Reading a nanobody interface on bacterial ferritin

A phenylalanine on a helix of bacterial ferritin, an iron-storage protein, marks the site considered here, where aromatic side chains lie alongside charged ones. The binder is a nanobody whose three loops, CDR1, CDR2 and CDR3, all meet this surface. Every structure and binding outcome below is computed, and none comes from a measurement.

Target sequence: MLKAPMIEKLNEQMNLELYSSLLYQQMSAWCSFNSFEGAAAFLRRHAQEEMTHMQRLFDYLTDTGSLPRINTVQSPVAEYASLDELFRVTYEHEQLITSKIK

Starting nanobody: EVQLVESGGGVVQPGGSLRLSCAASGFISKFVVMYWYRQAAGIERELIASIVGDEVLYYVDSVKGRFTISRDNSENTMYLQMNSLRAEDTGLYYCAKLKPSSGGFFSPNSDDNRVWGQGTLVTVSS

Computed backbone of the complex, before any changes:
């Protein structure tokens, strides 16, 4: 039986992984639109990985008797000035996620 | 700041092969773009290949099919395998990585966005 602070932390992490998946998916669309096919492939693969991570947390919460709560999901930025800018945003997001998973 | 050190340059005959290495002094995330550039005497640096994680992003037409960029994320090392070398491939070869954001707004036409190595010389001559 999970304690309430742990439930909240896992649910927050689940929502962060969900947003990460959507962000990388949106970025991959921009990359494909602009003919950056290698970048699109990279981001699409990582969008799928983040969704898998989200699903594991979702399943763990349900299996341990908690109701997962999907929060409001902010629309990811859809347009970028350059591939360099896109990958800087990607790196900043990864740093943010790492700082929150402690 | 992570430092980049190139190695593997040398003198080779036309048709020969060389493998360049770019060793990083510390961890570089798989989300950070890394690059190979070259510079012939009297000419601007030319981007020749780039990679993010294990996905190749770019090769300049003059090296397609002859050069292969790769990256070993566990060793913080990027490679450039150069086959079928030609005299026009002679130059100073640099590795680079995308700089981390300083936060806030990015300008697409702003300053140097790269951390550079010092270069390794490749000479293709008979």

Numbering runs sequentially along each chain, not by an antibody scheme. At the start, CDR1 lies against target Y24, F42, H46, F87, T90, Y91 and E94. CDR2 covers target G38, A39, F42, R45 and F87, while CDR3 follows the target from A81 to E92. Each variant is built on, and compared with, the working design, meaning the best so far. Changes always refer to nanobody residues.

Problem 1. What happens when R114D reverses a charge in CDR3? Solution. The result is a predicted loss. Binder R114 forms a salt bridge with target D84, whereas the variant has no reliable placement on ferritin. Aspartate would put one negative charge near another, so attraction probably gives way to repulsion. The starting sequence remains the working design.

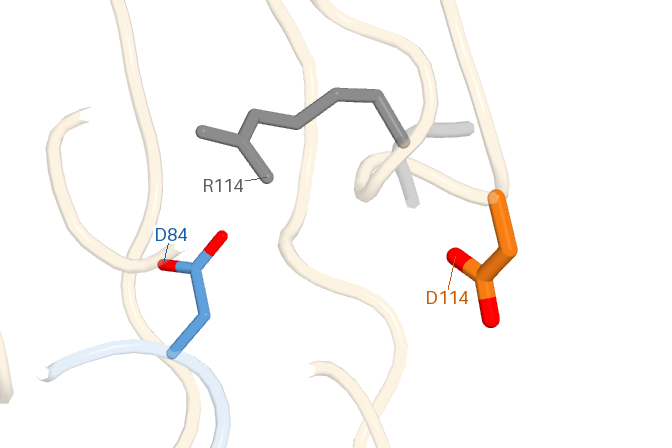
R114D near target D84, with the variant laid onto the earlier design's pose; in close-ups the old side chain is gray, the new one orange and target residues blue. Here and below, any dashes link polar atoms that lie close in one sampled model; the text follows the consensus of the predictions, so the two can differ.

Problem 2. How does L98I, which exchanges a CDR3 leucine for its isomer, fare? Solution. By the model, this variant is less likely to bind. Binder L98 rests against target D84, F87 and R88, and with isoleucine the arrangement becomes uncertain. Both side chains are hydrophobic and equal in size, which suggests that shape matters: isoleucine branches closer to the backbone and may fill this space less well. Leucine stays.

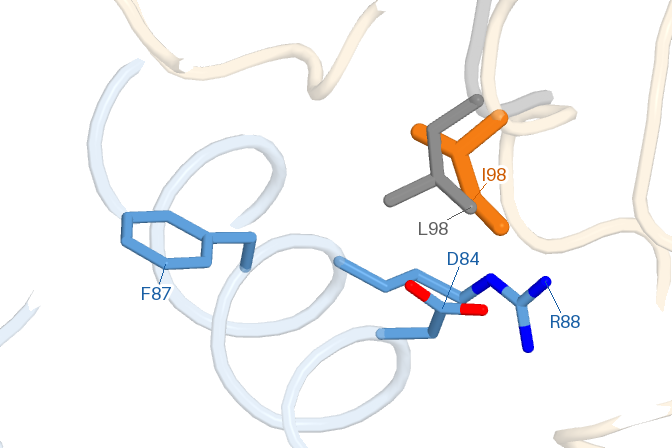
L98I beside target D84, F87 and R88.

Problem 3. What follows from combining G53V in CDR2 with S101K in CDR3? Solution. A large predicted loss follows, and neither change is kept. Binder G53 only grazes target F42, while binder S101 lies against target E92 and hydrogen-bonds to it. The variant yields no dependable complex. Valine may crowd the loop, or lysine may be too long to replace serine's close hydrogen bond, but the two effects cannot be separated here.

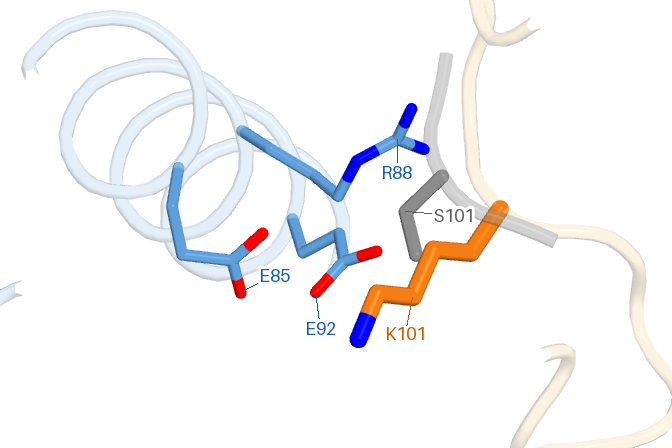
S101K with target E85, R88 and E92.

Problem 4. Binder Y35 belongs to CDR1. What does Y35K do? Solution. It makes binding less likely, by the model. The tyrosine hydrogen-bonds to target D84, and no clear binding position emerges with lysine. Although a positive charge could suit aspartate, a flexible chain may fail to hold its polar tip where the rigid ring does. The working design keeps tyrosine.

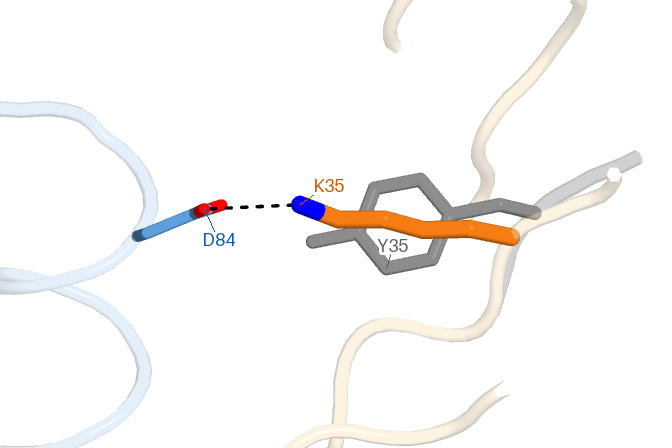
Y35K and target D84.

Problem 5. E55D shortens an acidic side chain in CDR2 by one carbon. What is the effect? Solution. This is a predicted gain. Like the glutamate, binder D55 sits against target F42 and forms a salt bridge with target R45, while neighbouring binder D54 loses its own bridge to that arginine. The contacts alone do not explain the gain, though a shorter chain may give up less freedom on binding. E55D enters the working design.

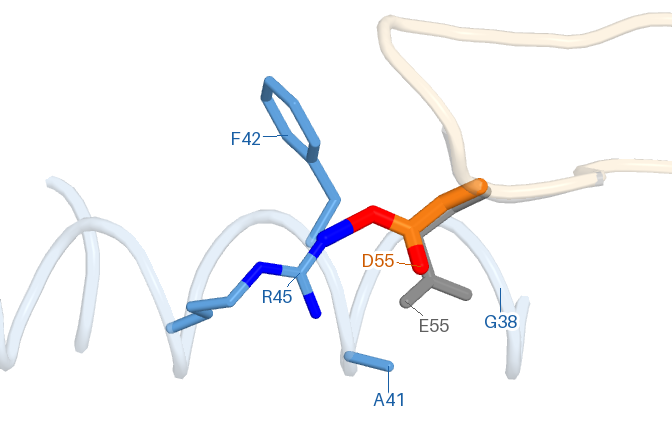
E55D among target G38, A41, F42 and R45.

Problem 6. How does the design respond to F31M in CDR1? Solution. It becomes much less likely to bind, by the model. Binder F31 nestles among target F42, H46, T90 and E94, but the methionine variant cannot be placed with confidence. Methionine remains hydrophobic, so the missing feature is probably the broad, rigid ring that can meet the target's own rings. The change is dropped.

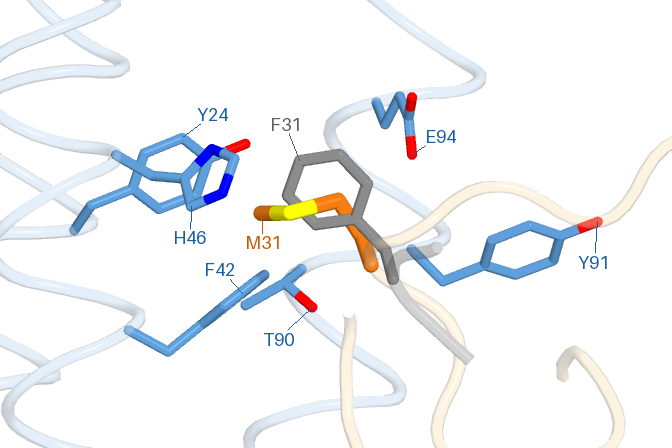
F31M amid target Y24, F42, H46, T90, Y91 and E94.

Problem 7. What comes of K30M, which removes a positive charge from CDR1? Solution. Predicted binding is essentially unchanged. Methionine leans on target H46 as lysine does, and elsewhere binder F106 picks up contact with target E85. The interaction with the histidine seems to depend on a long side chain more than on its charge. The working design retains K30.

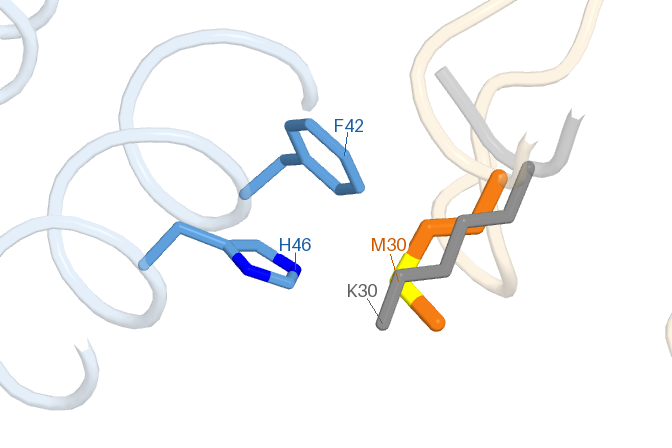
K30M next to target F42 and H46.

Problem 8. V52W puts a large aromatic residue in CDR2. How does it compare? Solution. The comparison shows a predicted loss. Binder V52 touches target F42 and F87, and with tryptophan the complex is no longer well defined. A compact hydrophobic group suits these rings, and there is probably too little room beside them for tryptophan. Valine is retained.

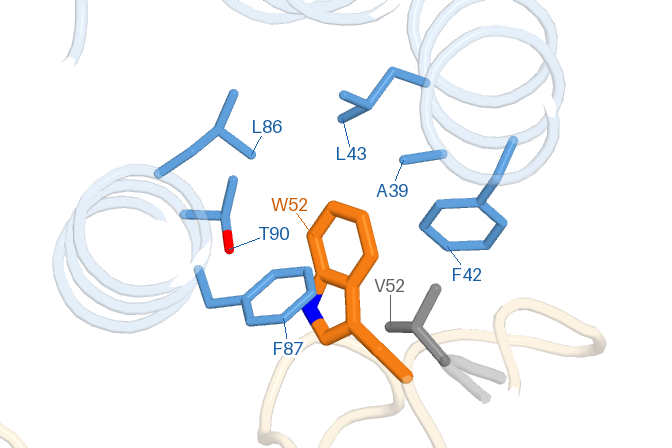
V52W with target A39, F42, L43, L86, F87 and T90.

Problem 9. What happens when R114K exchanges one basic residue for another? Solution. The variant is about as likely to bind, by the model. Lysine preserves the salt bridge to target D84. Elsewhere, binder F31 gains target Y91, binder L57 trades target G38 for F87, and binder S101 gains a backbone hydrogen bond with target E92. Read alongside R114D, this suggests that positive charge is the main requirement here. With no clear advantage to lysine, R114 stays.

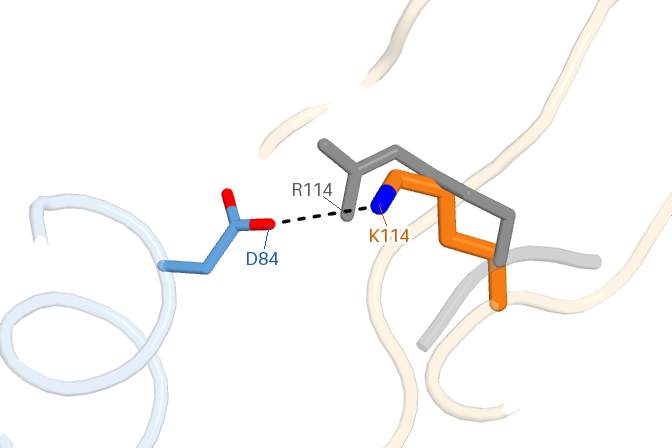
R114K and target D84.

Problem 10. V56T replaces a methyl group with a hydroxyl in CDR2. What results? Solution. The predicted loss is large. Binder V56 makes only glancing contact with target G38, yet the threonine variant finds no convincing position on ferritin. Interface contacts do not account for this. Valine may help maintain the loop's shape, and it remains in the working design.

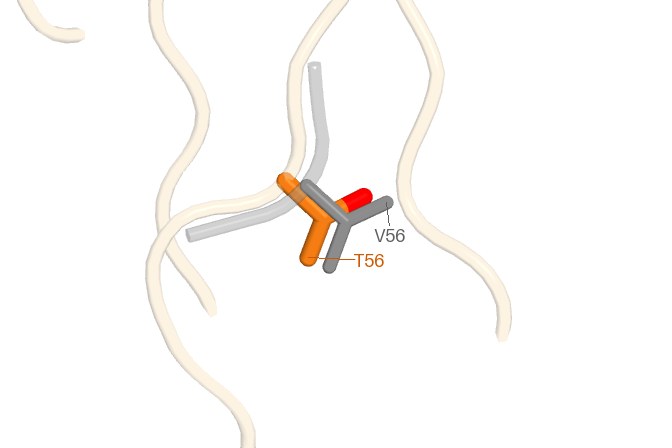
V56T, with no target residue near enough to be drawn.

Problem 11. How do S107R and R114T fare together in CDR3? Solution. By the model, the pair makes binding far less likely. Binder S107 has no consistent target partner, binder R114 pairs with target D84, and the variant's placement is unresolved. Threonine cannot form that salt bridge, and the added arginine apparently does not compensate. It may also do harm itself, so neither change can be blamed alone. Both are discarded.

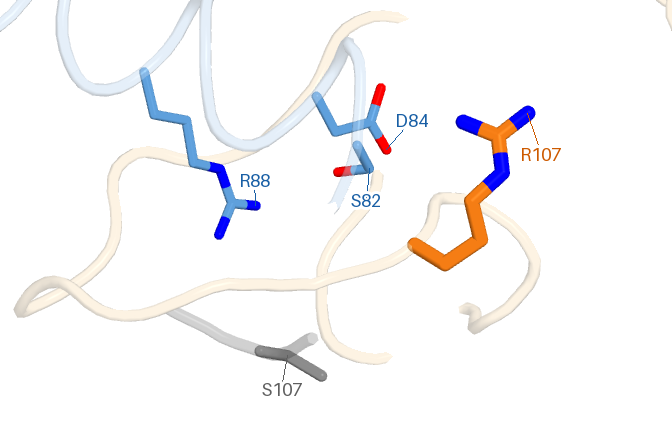
S107R near target S82, D84 and R88, with the variant laid onto the earlier design's pose.

Problem 12. What does G53W do as a single change in CDR2? Solution. It brings a large predicted loss. Binder G53 just brushes target F42, and tryptophan leaves no trustworthy bound arrangement. Light contact need not mean spare room: glycine may allow a close approach, or a backbone turn that other residues resist. Either would also fit the variant containing G53V. Glycine is kept.

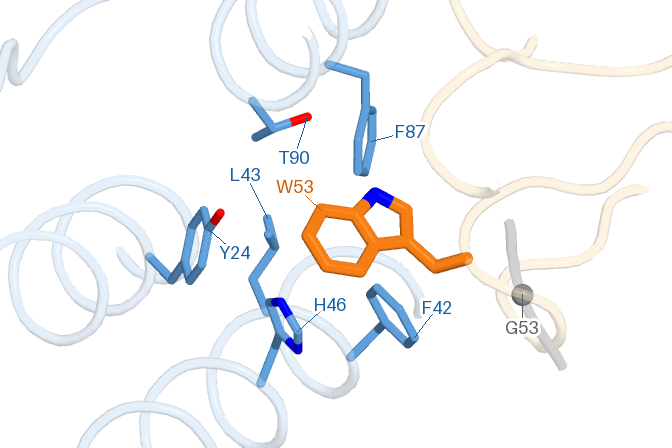
G53W among target Y24, F42, L43, H46, F87 and T90.

Problem 13. Where does S29N, which swaps a hydroxyl for an amide in CDR1, leave the design? Solution. It is less likely to bind, by the model. Asparagine rests on target Y91 just as serine does. Meanwhile binder F106 gains contact with target E85, and binder L57 loses target G38. These shifts offer no clear explanation, and show that keeping a contact does not guarantee an equal outcome. Serine remains.

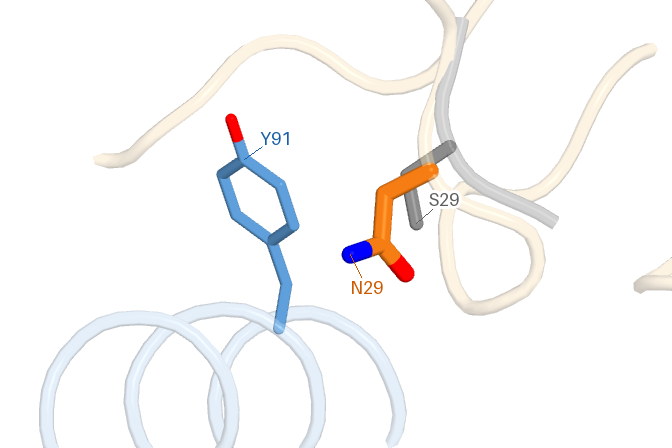
S29N beside target Y91.

Problem 14. L98E introduces an acid into CDR3. What is the outcome? Solution. The outcome is a large predicted loss, so leucine stays. In the working design, binder L98 lies against target D84 and F87, while the variant has no settled position. Glutamate would probably bury a charge against the phenylalanine and repel the aspartate. That would explain why it fares worse than the hydrophobic L98I change did.

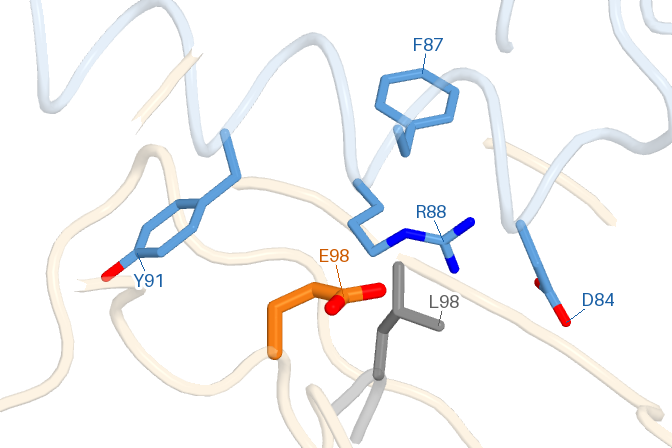
L98E with target D84, F87, R88 and Y91.

Problem 15. What happens when F31V in CDR1 accompanies G53M in CDR2? Solution. This variant is far less likely to bind, by the model. Beforehand, binder F31 meets target F42, H46, T90 and E94, and binder G53 skims target F42. Afterwards, no contacts can be assigned reliably. Losing the ring and replacing the glycine are both plausible causes, given the earlier single changes, but their shares are unknown. Neither is carried forward.

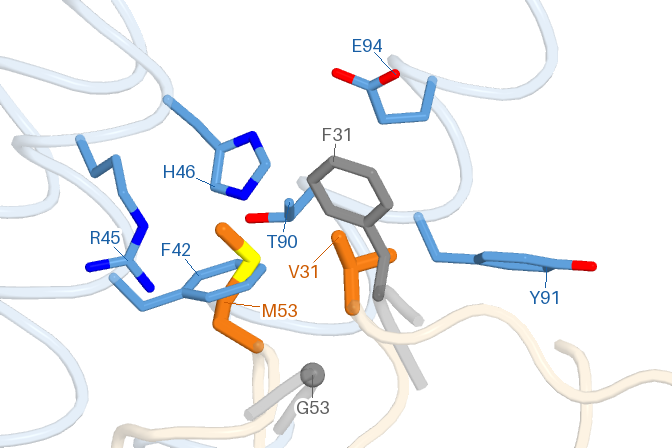
F31V and G53M near target F42, R45, H46, T90, Y91 and E94, with the variant laid onto the earlier design's pose.

Problem 16. How does F31W, with its larger ring system, fare in CDR1? Solution. It gives a large predicted gain. Binder W31 keeps the contacts with target F42, H46, T90 and E94 and also reaches target Y24, which the phenylalanine touches in the starting design but not in the working one. Elsewhere, binder L57 gains target F87 and binder F106 gains target D84. The broader aromatic face probably fills this space more completely, consistent with the loss on changing to methionine. F31W joins E55D in the working design.

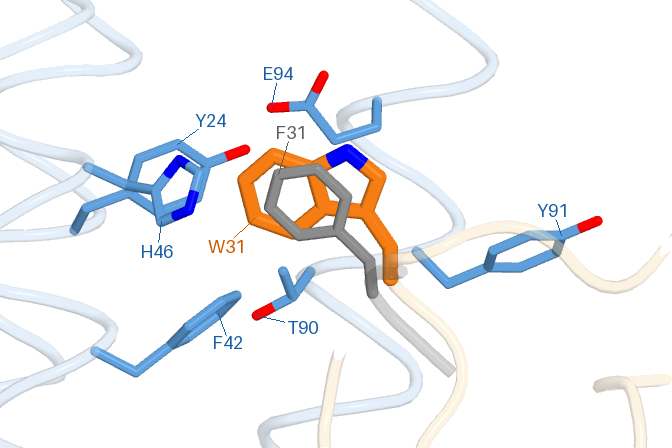
F31W amid target Y24, F42, H46, T90, Y91 and E94.

Problem 17. What results from changing adjacent CDR3 phenylalanines with F105P and F106L? Solution. The variant is more likely to bind, by the model. Binder F105 has no lasting target contact, whereas P105 lightly touches target R88. Binder L106 meets target D84, E85 and R88, as the phenylalanine does. Binder K99 and P100 gain backbone hydrogen bonds to target R88, and binder W31 gains target Y91. Proline's stiffness and leucine's smaller bulk may help the loop settle around the arginine, though neither can be credited separately. Both are kept.

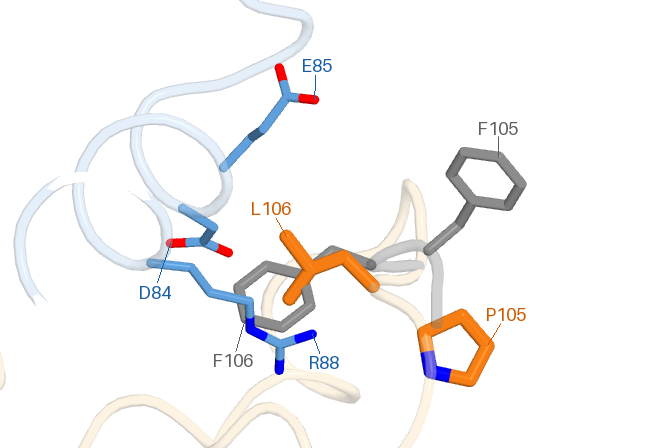
F105P and F106L beside target D84, E85 and R88.

The best design overall carries F31W, E55D, F105P and F106L. It represents a large predicted gain over the start, and its interface is modelled with confidence.

Final nanobody: EVQLVESGGGVVQPGGSLRLSCAASGFISKWVVMYWYRQAAGIERELIASIVGDDVLYYVDSVKGRFTISRDNSENTMYLQMNSLRAEDTGLYYCAKLKPSSGGPLSPNSDDNRVWGQGTLVTVSS

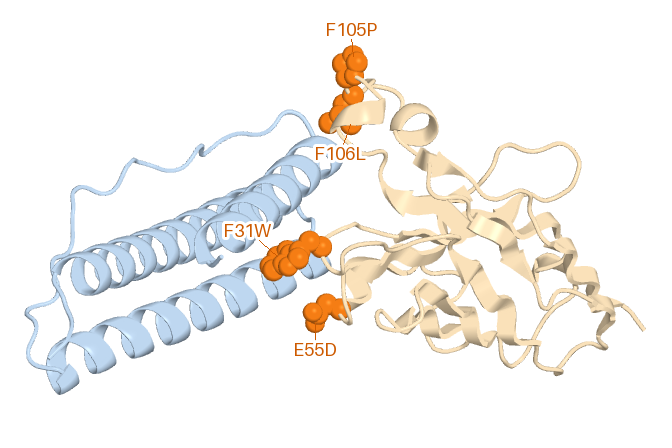
The whole final complex, with ferritin pale blue, the nanobody pale orange and side chains that differ from the start as orange spheres.

What does this target want from a binder? On its aromatic surface, the predictions favor a large ring at binder position 31, preferably tryptophan, against target Y24, F42, H46, T90, Y91 and E94. Nearby they favor closely fitted aliphatic residues: binder V52 against target F42 and F87, and binder L98 against target D84 and F87.

Among the polar contacts, the predictions favor a short acid at binder position 55 for target R45, and arginine or lysine at binder position 114 for target D84. The preferred CDR3 carries P105 with L106, offers backbone hydrogen bonds to target R88, and holds binder S101 against target E92. Binder position 30 accepts either lysine or methionine.

On the binder, the predictions argue against removing the ring at 31, adding bulk at 52 or 53, and placing an acid at 98 or 114. They also favor keeping S29, Y35 and V56 over the replacements tried, even though the latter two make no steady target contact in the final complex.